Client: I have two sequences to work from. The target is an HTH hxlR-type domain-containing protein from Alphaproteobacteria, possibly one domain of it: MGSEKGYGQYCPLAMASEMLGNKWTLLVIRELLDGSTSFNDIARGLPLASRSLLARRLRDLEENGLVKHRAGTRGKFGDYRLTEAGKALSSVVRAMAIWGQEWIGEEPSLKDIDVRFLMWDMRRNVKPASFLPDPFTVQFIFSDAPEGLTDHWLVFENNDVDLCYVDPGREIDVFVETDLRTMTRVWMGWRDLDDAVRDGSLDITGRDGIVKRSRDWLGLSGLSGISKRPLENRVGKAGST
The binder is a 77-residue minibinder, and this is its starting sequence: DILIILKKLLDILKEYMKFIDSMNYKELIELKYEIYKQIRYIYKAQKKNPKYRKKYEKMIEEFNEMLRELYKILKEQ

The two are predicted to dock like this:
Amino acid sequence: MGSEKGYGQYCPLAMASEMLGNKWTLLVIRELLDGSTSFNDIARGLPLASRSLLARRLRDLEENGLVKHRAGTRGKFGDYRLTEAGKALSSVVRAMAIWGQEWIGEEPSLKDIDVRFLMWDMRRNVKPASFLPDPFTVQFIFSDAPEGLTDHWLVFENNDVDLCYVDPGREIDVFVETDLRTMTRVWMGWRDLDDAVRDGSLDITGRDGIVKRSRDWLGLSGLSGISKRPLENRVGKAGST
Amino acid sequence: DILIILKKLLDILKEYMKFIDSMNYKELIELKYEIYKQIRYIYKAQKKNPKYRKKYEKMIEEFNEMLRELYKILKEQ
């Protein structure tokens, strides 16, 4: 009997699907497209993938010619970069993300929010601005996050932004208190920030000159400009409740 | 009225700060969270009543001084 087989088709879509269709593979490519190069940074963007599975996905991508790996020193994974062929997947990954943003309902997307990915995603798009102090520290407090994951910090320093999972030992300039559902809706552009502040579902406090300009430094997902289809046309199942 | 309550809490926490060198890790963490809770309440009070801004800013700075001392001890842990 022959080796394990794919779809058994010459069709270029079928062949591409065999390379890209395993769980996590497209999200690993997303992390690399978004600038992650170390194993640890890629893992931060995929908190629910085991480290062994992530390593296997990266090896498969390397074997398929989509990723190059520069080996690290003893006990370290080194750096990963997309090849020319891997970079060409940017349009494919973005097209899938746009389709998901447009057609998939909010409820399926809000069902299982991982705070670690939310904060990692936000870290990439927040913007240092000249009116911010240097350093500038924001603490996020999520009322519905799992124990040990309620608090996160973004530290803006030297035109860089660092995400901390433990108290960085810095004075806090701004506090953001909310739940994961509300923060995700605001981040994705499904809910207006000022509306969430007005009704109390998201509370921003701190240094007044910074708080009133929160739109300028907090930012939005790069997908926020893609409007969802009318409610009756959206796809995806709500949670089992 | 709110200023009086916050001043009393500030004074209570100042008394606790006299003992930080003898606190264990759990006690230090609890004190840190209480101080941040008060800072958040003061910012919320400042939003509602901006005419007391200077008094609120002074209280916030006193709490931040407490935090700086507390972080020195926690760094040793």
């Amino acid at each position: 009997m022959g080796s394990e087989k794919g779809y058994g088709q010459y069709c270029p879509l079928a062949m591409a699907s065999e390379m890209l269709g395993n769980k996590w593979t497209l999200l690993v490519i997303r992390e690399l497209l978004d600038g992650s190069t170390s194993f640890n940074d890629i893992a931060r963007g995929l908190p629910l993938a085991s480290r062994s599975l992530l390593a296997r996905r990266l090896r498969d991508l390397e074997e398929n010619g989509l990723v190059k790996h520069r080996a690290g020193t003893r006990g370290k994974f080194g750096d990963y970069r997309l090849t020319e062929a891997g970079k060409a997947l940017s349009s494919v990954v973005r097209a899938m993300a746009i389709w998901g943003q447009e057609w998939i309902g909010e409820e399926p997307s809000l069902k299982d929010i991982d705070v670690r990915f939310l904060m990692w995603d936000m870290r990439r798009n927040v913007k240092p601005a000249s009116f911010l102090p240097d350093p500038f520290t924001v603490q996020f407090i999520f009322s519905d996050a799992p124990e040990g994951l309620t608090d996160h910090w973004l530290v803006f320093e030297n035109n860089d932004v660092d995400l901390c999972y433990v108290d960085p030992g810095r004075e806090i300039d701004v506090f953001v208190e909310t739940d994961l559902r509300t923060m995700t809706r605001v981040w994705m552009g499904w809910r207006d920030l000022d509306d969430a502040v007005r009704d109390g579902s998201l509370d921003i406090t701190g240094r007044d000159g910074i708080v009133k300009r929160s739109r300028d430094w907090l930012g939005l997902s790069g997908l926020s400009g893609i409007s969802k289809r009318p409610l009756e046309n959206r796809v995806g199942k709500a949670g089992s409740t | 009225d709110i200023l009086i309550i916050l001043k009393k809490l500030l004074d209570i926490l100042k008394e606790y700060m006299k003992f930080i060198d003898s606190m264990n890790y759990k006690e230090l963490i609890e004190l840190k969270y209480e101080i941040y809770k008060q800072i958040r309440y003061i910012y919320k009070a400042q939003k509602k009543n901006p005419k007391y801004r200077k008094k609120y800013e002074k209280m916030i700075e006193e709490f931040n001084e407490m935090l700086r001392e507390l972080y020195k001890i926690l760094k040793e842990q």
Where do the two meet?

Consultant: Helices 2 and 3 of the binder lie against one face of the target. That face has an acidic side, with Asp167, Glu171, Glu177 and Asp203, and a greasier part around Ile141, Ile172 and Phe175. On helix 2, the binder's Lys32 pairs with Asp167, Arg40 with Glu177, Lys44 with Glu177 and Asp203, and Lys47 with Asp203. Tyr36, Ile39 and Tyr43 all lean on Phe175. On helix 3, Arg53 pairs with Asp208, Arg68 pairs with Glu171, Asn64 rests on Glu171, and Tyr71 hydrogen-bonds to Asp167. These structures, and every binding effect we discuss, are computed by a model; nothing is measured.

Client: The first variant carries three substitutions: Ile39→Val and Lys44→Leu on helix 2, and Tyr71→His on helix 3. Does it make the association less stable?

Consultant: Yes, the predicted association becomes far less stable, so the starting design remains the current lead. The model cannot place this variant reliably, so there are no new contacts to read. In the lead, Ile39 rests on Phe175, Lys44 pairs with Glu177 and Asp203, and Tyr71 bonds to Asp167. Leucine cannot form Lys44's salt bridges, which may contribute, but the three changes can't be separated.

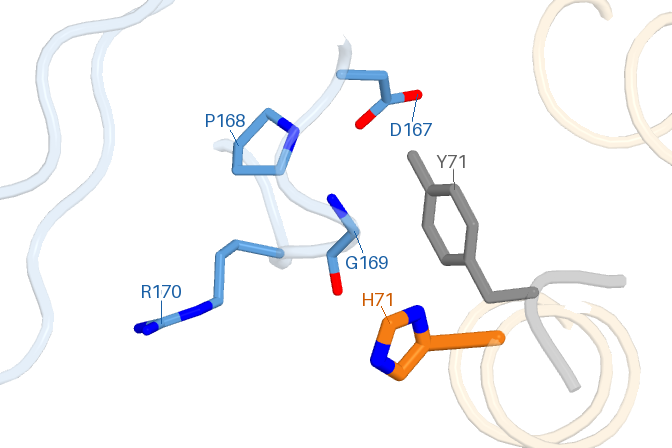
Close-up of Tyr71→His near the target's Asp167, Pro168, Gly169 and Arg170, with the old side chain gray, the new one orange and the target's residues blue. Dashes in these pictures mark polar contacts in a single prediction; only those that persist from model to model count as bonds in the text.

Client: Next, Arg40→Glu with Tyr43→Glu, both in the middle of helix 2. How would binding to the target shift?

Consultant: It would probably weaken, and by a lot; the lead is unchanged. Arg40 pairs with Glu177 and covers Ile141 and Phe175, while Tyr43 sits on Phe175 and Gly206. The variant has no trustworthy modelled position. A likely reason is charge: two new acids arrive at a site that already holds Glu177 and Asp203.

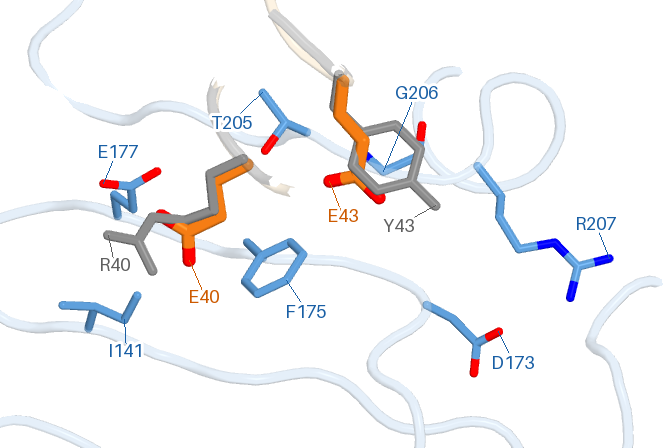
Arg40→Glu and Tyr43→Glu, laid onto the earlier design's pose, with the target's Phe175, Glu177 and Gly206 among the residues drawn.

Client: Now Lys32→Tyr and Lys44→Leu, towards either end of the helix 2 contact. Describe the binding consequence.

Consultant: Decline, in the predictions, and a large one. The lead stands. Tyr32 still reaches Asp167, through a hydrogen bond and surface contact, but the salt bridge is gone. Leu44 keeps its contact with Thr205 and loses both acidic partners, Glu177 and Asp203. Nearby, Tyr36 turns to Gln139 and Trp153, giving up the backbone of Arg170, and Tyr71 lets go of Asp167. The probable cause is the loss of two positive charges facing acids, though the share of each is unknown.

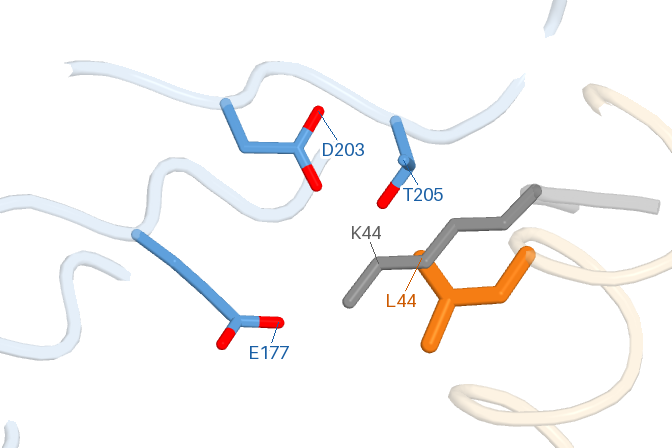
Close-up of Lys44→Leu beside the target's Glu177, Asp203 and Thr205.

Client: True or false: compared with the current lead, Arg40→Phe, Asn64→Ala and Tyr71→Val together change binding very little?

Consultant: False; predicted binding deteriorates badly, and the lead holds. Again the model offers no dependable placement. What is at stake is Arg40's salt bridge with Glu177, Asn64's contact with Glu171, and Tyr71's hydrogen bond to Asp167 and cover over Gly169. Phenylalanine could suit the greasy surface near Arg40, but it cannot pair with Glu177. That is one plausible reason among three changes.

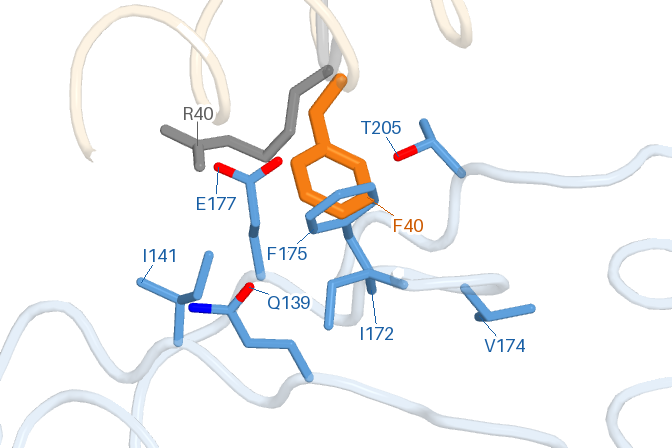
Arg40→Phe, laid onto the earlier design's pose, near the target's Ile141, Phe175 and Glu177.

Client: The next variant has Tyr36→Arg on helix 2, with Tyr71→Phe and Ile73→Gln on helix 3. Is the association less stable?

Consultant: No, it is predicted to become more stable, and this variant becomes the current lead. Arg36 gains a salt bridge with Asp167, keeps the hydrogen bond to the backbone of Arg170 and the contact with Ile172, and gives up Phe175. Phe71 loses the hydrogen bond to Asp167 but still covers Asp167 and Gly169. Residue 73 has no lasting target contact before or after. Two things look unfavorable: Arg53 loses Asp208 in this model, and the binder's Glu61 now sits near Glu171, acid to acid. The new charge pair at 36 is the likeliest benefit, though no variant isolates it.

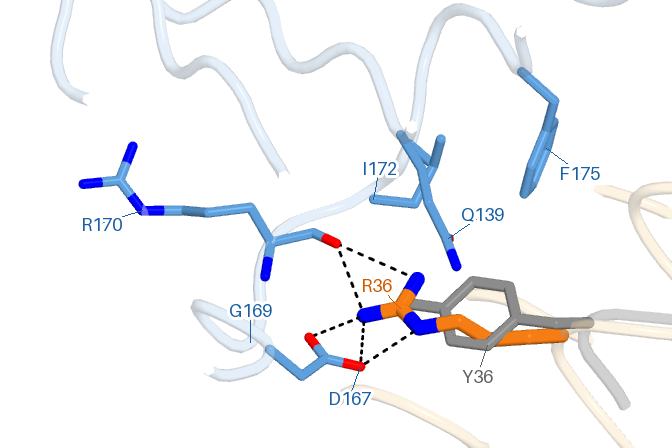
Close-up of Tyr36→Arg with the target's Asp167, Arg170, Ile172 and Phe175.

Client: On that lead, Lys47→Arg near the end of helix 2, and Leu74→Met on helix 3. How would binding shift?

Consultant: It would probably strengthen, so this variant takes over as the current lead. In the previous lead's model, Lys47 makes only slight contact with Val197, Asp203 and Ile204. Arg47 forms a salt bridge with Asp203 and a hydrogen bond to the backbone of Ile204. Residue 74 has no stable target contact either way. Arginine's larger, multiply bonding head group probably helps at 47, though the two changes are tested only together.

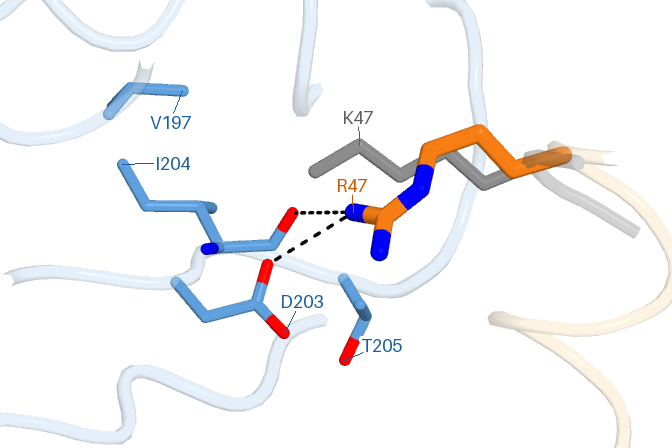
Close-up of Lys47→Arg near the target's Val197, Asp203, Ile204 and Thr205.

Client: Then Arg53→Glu and Phe71→Tyr, both on helix 3. The consequence?

Consultant: Decline, by prediction, though not among the largest. The lead is kept. Arg53, which pairs with Asp208 in the current lead, gives way to a glutamate with no settled contact. Tyr71 keeps the cover over Asp167 and Gly169 and even adds a hydrogen bond to Asp167. The contacts therefore point towards residue 53, where an acid replaces a base facing an acid, but the pairing leaves that unproven.

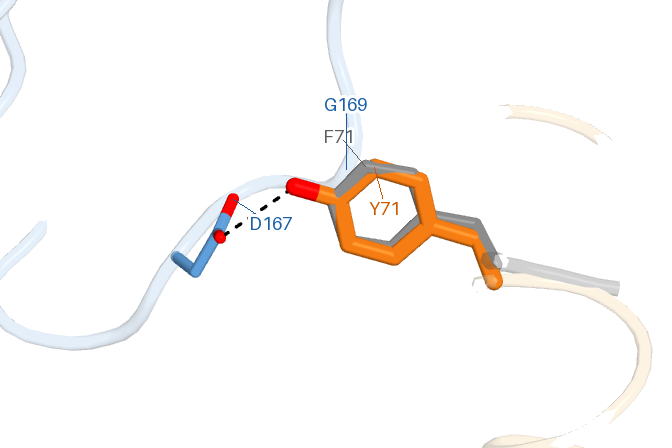
Close-up of Phe71→Tyr with the target's Asp167 and Gly169.

Client: True or false: Lys32→His with Arg47→Met, both on helix 2, changes binding very little?

Consultant: False; predicted binding deteriorates sharply, and the lead stays. Lys32 has a salt bridge and close contact with Asp167, whereas His32 only grazes it. Met47 rests on Thr205 but drops Asp203 and the backbone of Ile204. New contacts appear, from Arg36 to Phe175, Tyr43 to Arg207 and Phe71 to Pro168, without making up the difference. Losing charge pairs at both positions is the likely reason.

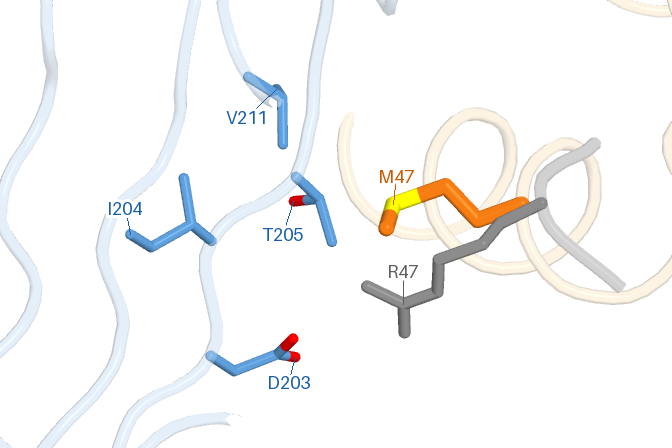
Close-up of Arg47→Met with the target's Asp203, Ile204, Thr205 and Val211.

Client: Leu6→Arg on helix 1, and Lys44→Arg on helix 2. Does this make the association less stable?

Consultant: No, the modelled association becomes more stable, and this variant is the new current lead. Arg44 holds both salt bridges, with Glu177 and Asp203, but no longer rests on Thr205. Tyr43 now covers Thr205, and Arg36 now reaches Phe175. Residue 6 lies away from the interface throughout. Keeping the positive charge at 44 fits the result, but the contacts don't show clearly where the gain comes from.

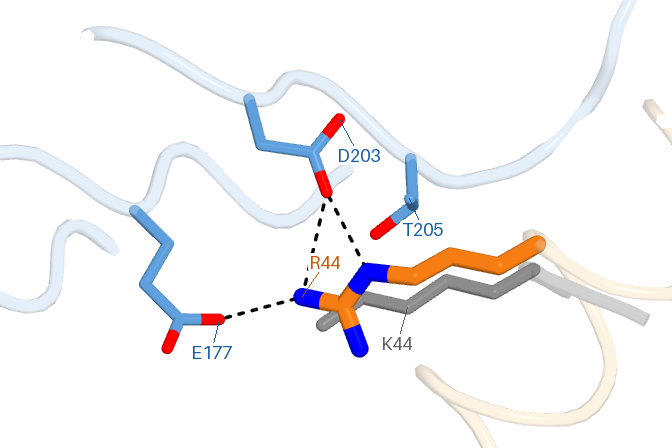
Close-up of Lys44→Arg with the target's Glu177, Asp203 and Thr205.

Client: Arg47→Gln on helix 2 and Asn64→Lys on helix 3: how would binding shift?

Consultant: It would likely weaken, and heavily, so the lead is unchanged. Gln47 has only faint contact with Ile204, Thr205, Gly206 and Val211; the salt bridge with Asp203 is gone. Lys64 still lies on Glu171 but loses Asn64's hydrogen bond to it. Arg44 picks up Thr205 while Arg36 loses Phe175. Glutamine is polar but uncharged, so it cannot replace arginine's pairing with Asp203, which probably matters here.

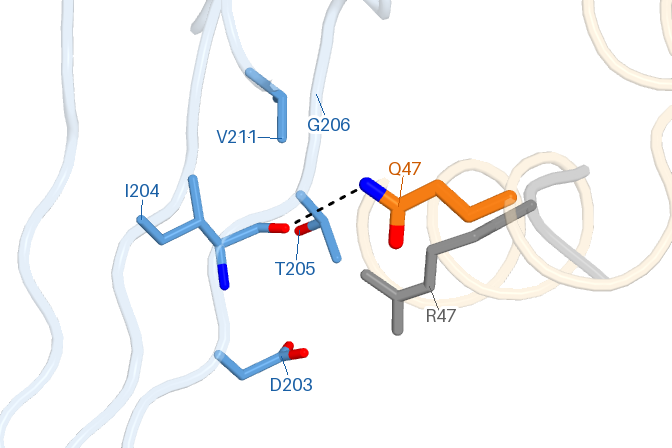
Close-up of Arg47→Gln in the variant with Asn64→Lys, showing the target's Asp203, Ile204, Thr205, Gly206 and Val211.

Client: Arg36→Ala together with Arg44→Lys, both on helix 2. One word?

Consultant: Decline, as predicted, and a steep one. The lead remains. Ala36 is left with weak contact to Gln139 and Phe175, having lost the salt bridge with Asp167, the bond to the backbone of Arg170 and the cover over Ile172. Lys44 keeps both of its acidic partners and regains Thr205. Suspicion therefore falls on alanine, which is too small and uncharged to do arginine's work, although the pair isn't separated.

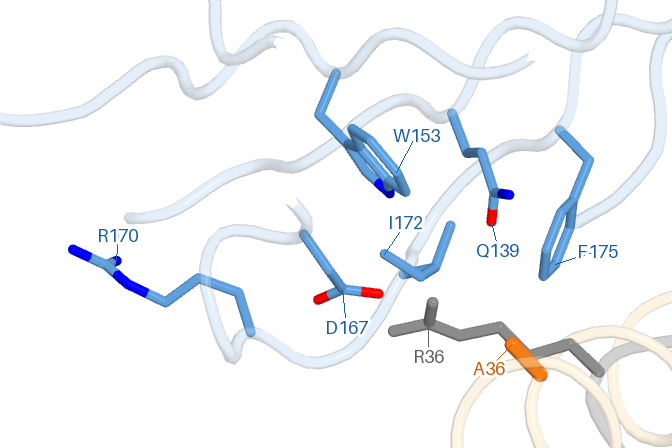
Close-up of Arg36→Ala with the target's Asp167, Arg170, Ile172 and Phe175 among the residues drawn.

Client: True or false: Arg47→Gln, this time with Asn64→His, changes binding very little?

Consultant: False; binding is predicted to deteriorate greatly, and the lead stands. His64 keeps both the hydrogen bond to Glu171 and the contact with it. Gln47 again loses Asp203 and the backbone of Ile204. With position 64 looking intact, the missing charge at 47 is the better inference, though still not an isolated one.

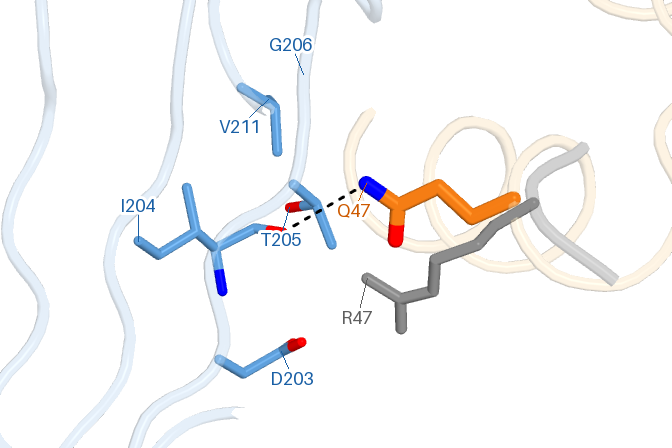
Close-up of Arg47→Gln in the variant with Asn64→His, with the target's Asp203, Ile204, Thr205, Gly206 and Val211.

Client: Three on helix 2: Arg36→Ile, Arg40→Glu and Tyr43→Phe. Is the association less stable?

Consultant: Yes, far less stable in the predictions; the lead is retained. The variant can't be positioned with any certainty, so only the lead's contacts are informative. Arg36 pairs with Asp167, Arg40 with Glu177, and Tyr43 covers Phe175, Thr205 and Gly206. Removing one positive charge and reversing another beside these acids probably hurts.

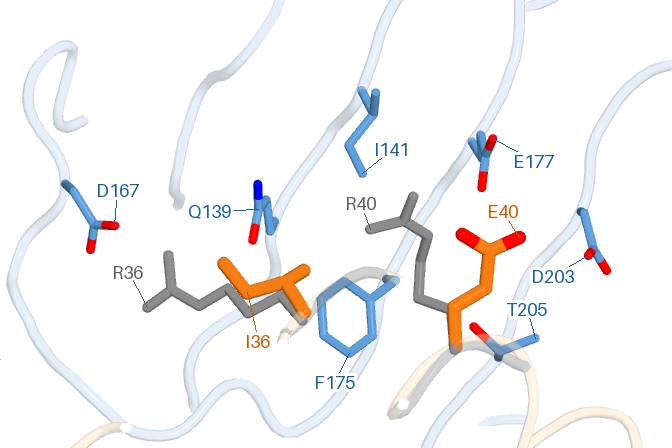
Arg36→Ile and Arg40→Glu, laid onto the earlier design's pose, near the target's Asp167, Phe175 and Glu177.

Client: Tyr43→Phe on helix 2 with Asn64→Glu on helix 3: how would binding shift?

Consultant: It would likely weaken, by a plain rather than drastic margin, and the lead stays. Phe43 keeps the same contacts as tyrosine, with Phe175, Thr205 and Gly206. Glu64 still touches Glu171, but the hydrogen bond is replaced by two acids side by side. That repulsion is the likelier problem, with the usual doubt about paired changes.

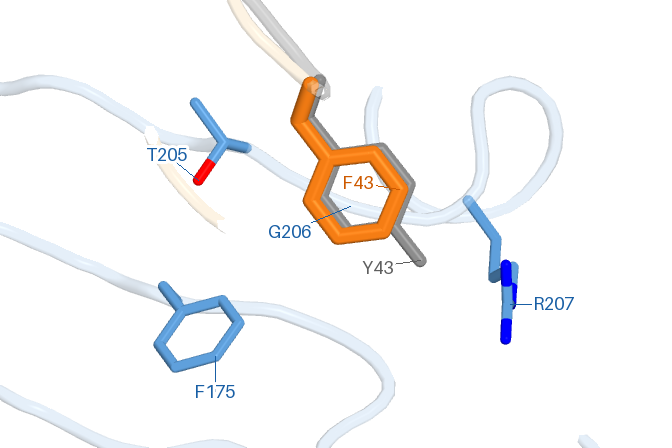
Close-up of Tyr43→Phe with the target's Phe175, Thr205, Gly206 and Arg207.

Client: Arg36→Ile on helix 2 and Phe71→Leu on helix 3. A verdict on the consequence?

Consultant: Decline, a large one by prediction, leaving the lead in place. Ile36 holds Phe175 but loses Asp167, the backbone of Arg170 and Ile172. Leu71 covers Gly169 but no longer Asp167, and Asn64 loses its hydrogen bond to Glu171. A greasy side chain at 36 can't pair with Asp167, which probably accounts for part of the loss.

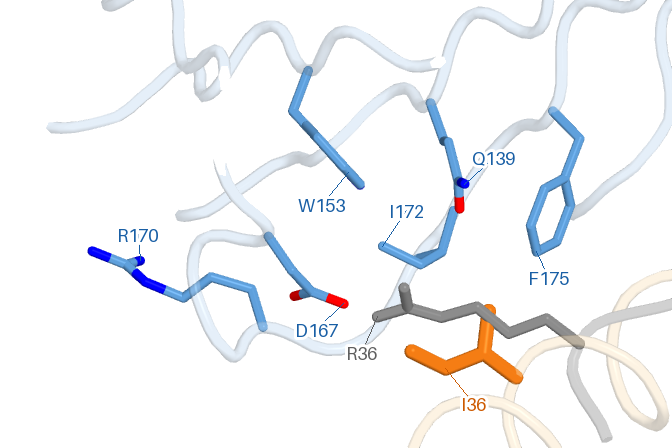
Close-up of Arg36→Ile with the target's Asp167, Arg170, Ile172 and Phe175 among the residues drawn.

Client: True or false: Asp21→Lys on helix 1 and Tyr33→Asp on helix 2 change binding very little?

Consultant: True; predicted binding is about the same, so the lead isn't replaced. Neither position has a lasting target contact before or after, which fits the flat result even though both changes alter charge.

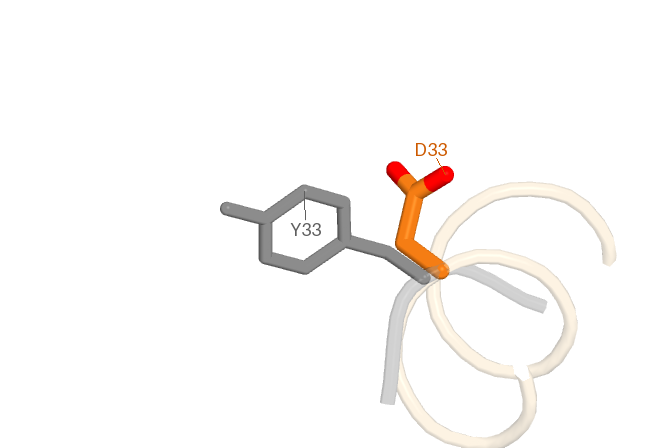
Close-up of Tyr33→Asp, with no target residue close enough to be drawn.

Client: Arg36→Val on helix 2 and Asn64→Arg on helix 3. Is the association less stable?

Consultant: Yes, it is predicted to be much less stable, and the lead is kept. Val36 retains only Phe175. Arg64 still lies on Glu171 and gains a hydrogen bond to the backbone of Ile172, but it sits near Arg207, positive against positive. Phe71 also loses Asp167. The lost charge at 36 and the crowding of charge at 64 may both contribute.

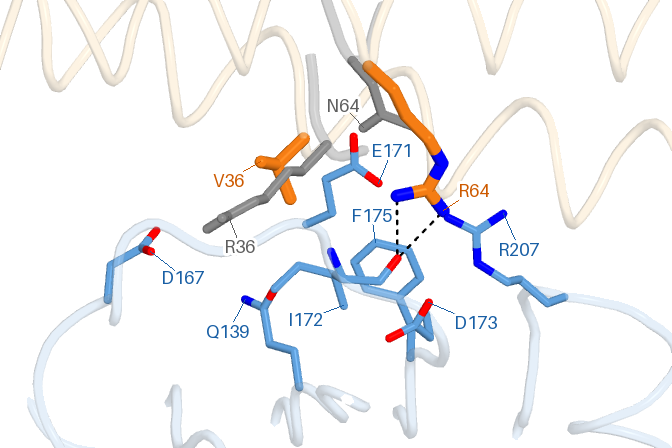
Close-up of Arg36→Val and Asn64→Arg with the target's Asp167, Glu171, Ile172 and Arg207 among the residues drawn.

Client: Asn64→Asp and Phe71→Tyr, both on helix 3: how would binding shift?

Consultant: It would probably weaken severely, and the lead is unchanged. Asp64 loses the hydrogen bond to Glu171 and places an acid beside it. Tyr71 keeps Phe71's contacts and adds a hydrogen bond to Asp167. Repulsion at 64 is the likelier cause, though the contacts hardly explain so large a drop.

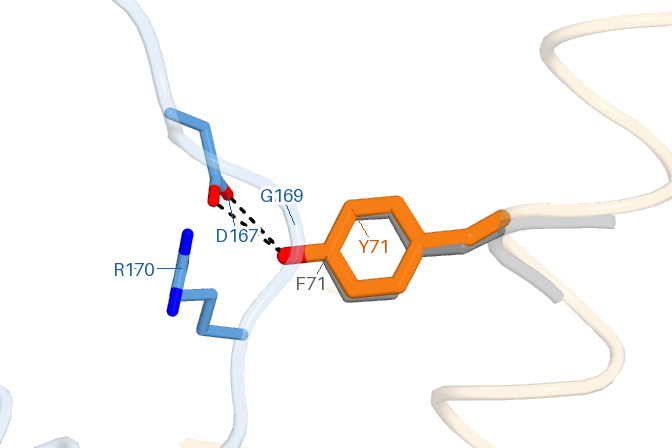
Close-up of Phe71→Tyr with the target's Asp167, Gly169 and Arg170.

Client: Which design finishes as the overall best?

Consultant: The one that took the lead with Leu6→Arg and Lys44→Arg. It also carries Tyr36→Arg, Lys47→Arg, Tyr71→Phe, Ile73→Gln and Leu74→Met, and it is predicted to bind far better than the start. Its sequence is: DILIIRKKLLDILKEYMKFIDSMNYKELIELKYEIRKQIRYIYRAQRKNPKYRKKYEKMIEEFNEMLRELFKQMKEQ

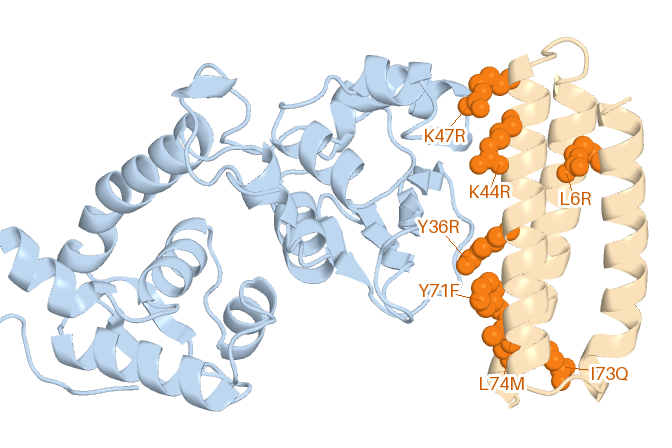
The whole final complex, with the target pale blue, the binder pale orange and the side chains that differ from the start shown as orange spheres.

Client: What does this target want from a binder?

Consultant: The predictions favor a row of positive side chains on helix 2, facing the target's acids. Arginine looks best at 36 and 47, where every uncharged replacement tried comes with a large predicted loss. Position 40 also favors arginine, for Glu177 and the greasy surface beside it; glutamate and phenylalanine both appear only in failing variants. Lysine serves at 32. At 44 a positive charge is favored, with arginine in the best design and leucine only in losing ones.

Between those charges, Ile39 and Tyr43 cover Phe175. Phenylalanine at 43 keeps the contacts, but it has been tried only alongside other changes, so its own effect is open.

On helix 3, keep Arg68 for Glu171 and a basic residue at 53 near Asp208. Asparagine is the safest choice at 64: acids there face Glu171, and no replacement tried belongs to an improved variant, though each had a partner. Position 71 favors a flat aromatic ring over Asp167 and Gly169. Phenylalanine is in the best design, and whether tyrosine is truly worse remains unsettled.

Above all, avoid adding acids to this face or trading its charge pairs for greasy or merely polar side chains. Positions 21 and 33, away from the contact, appear tolerant.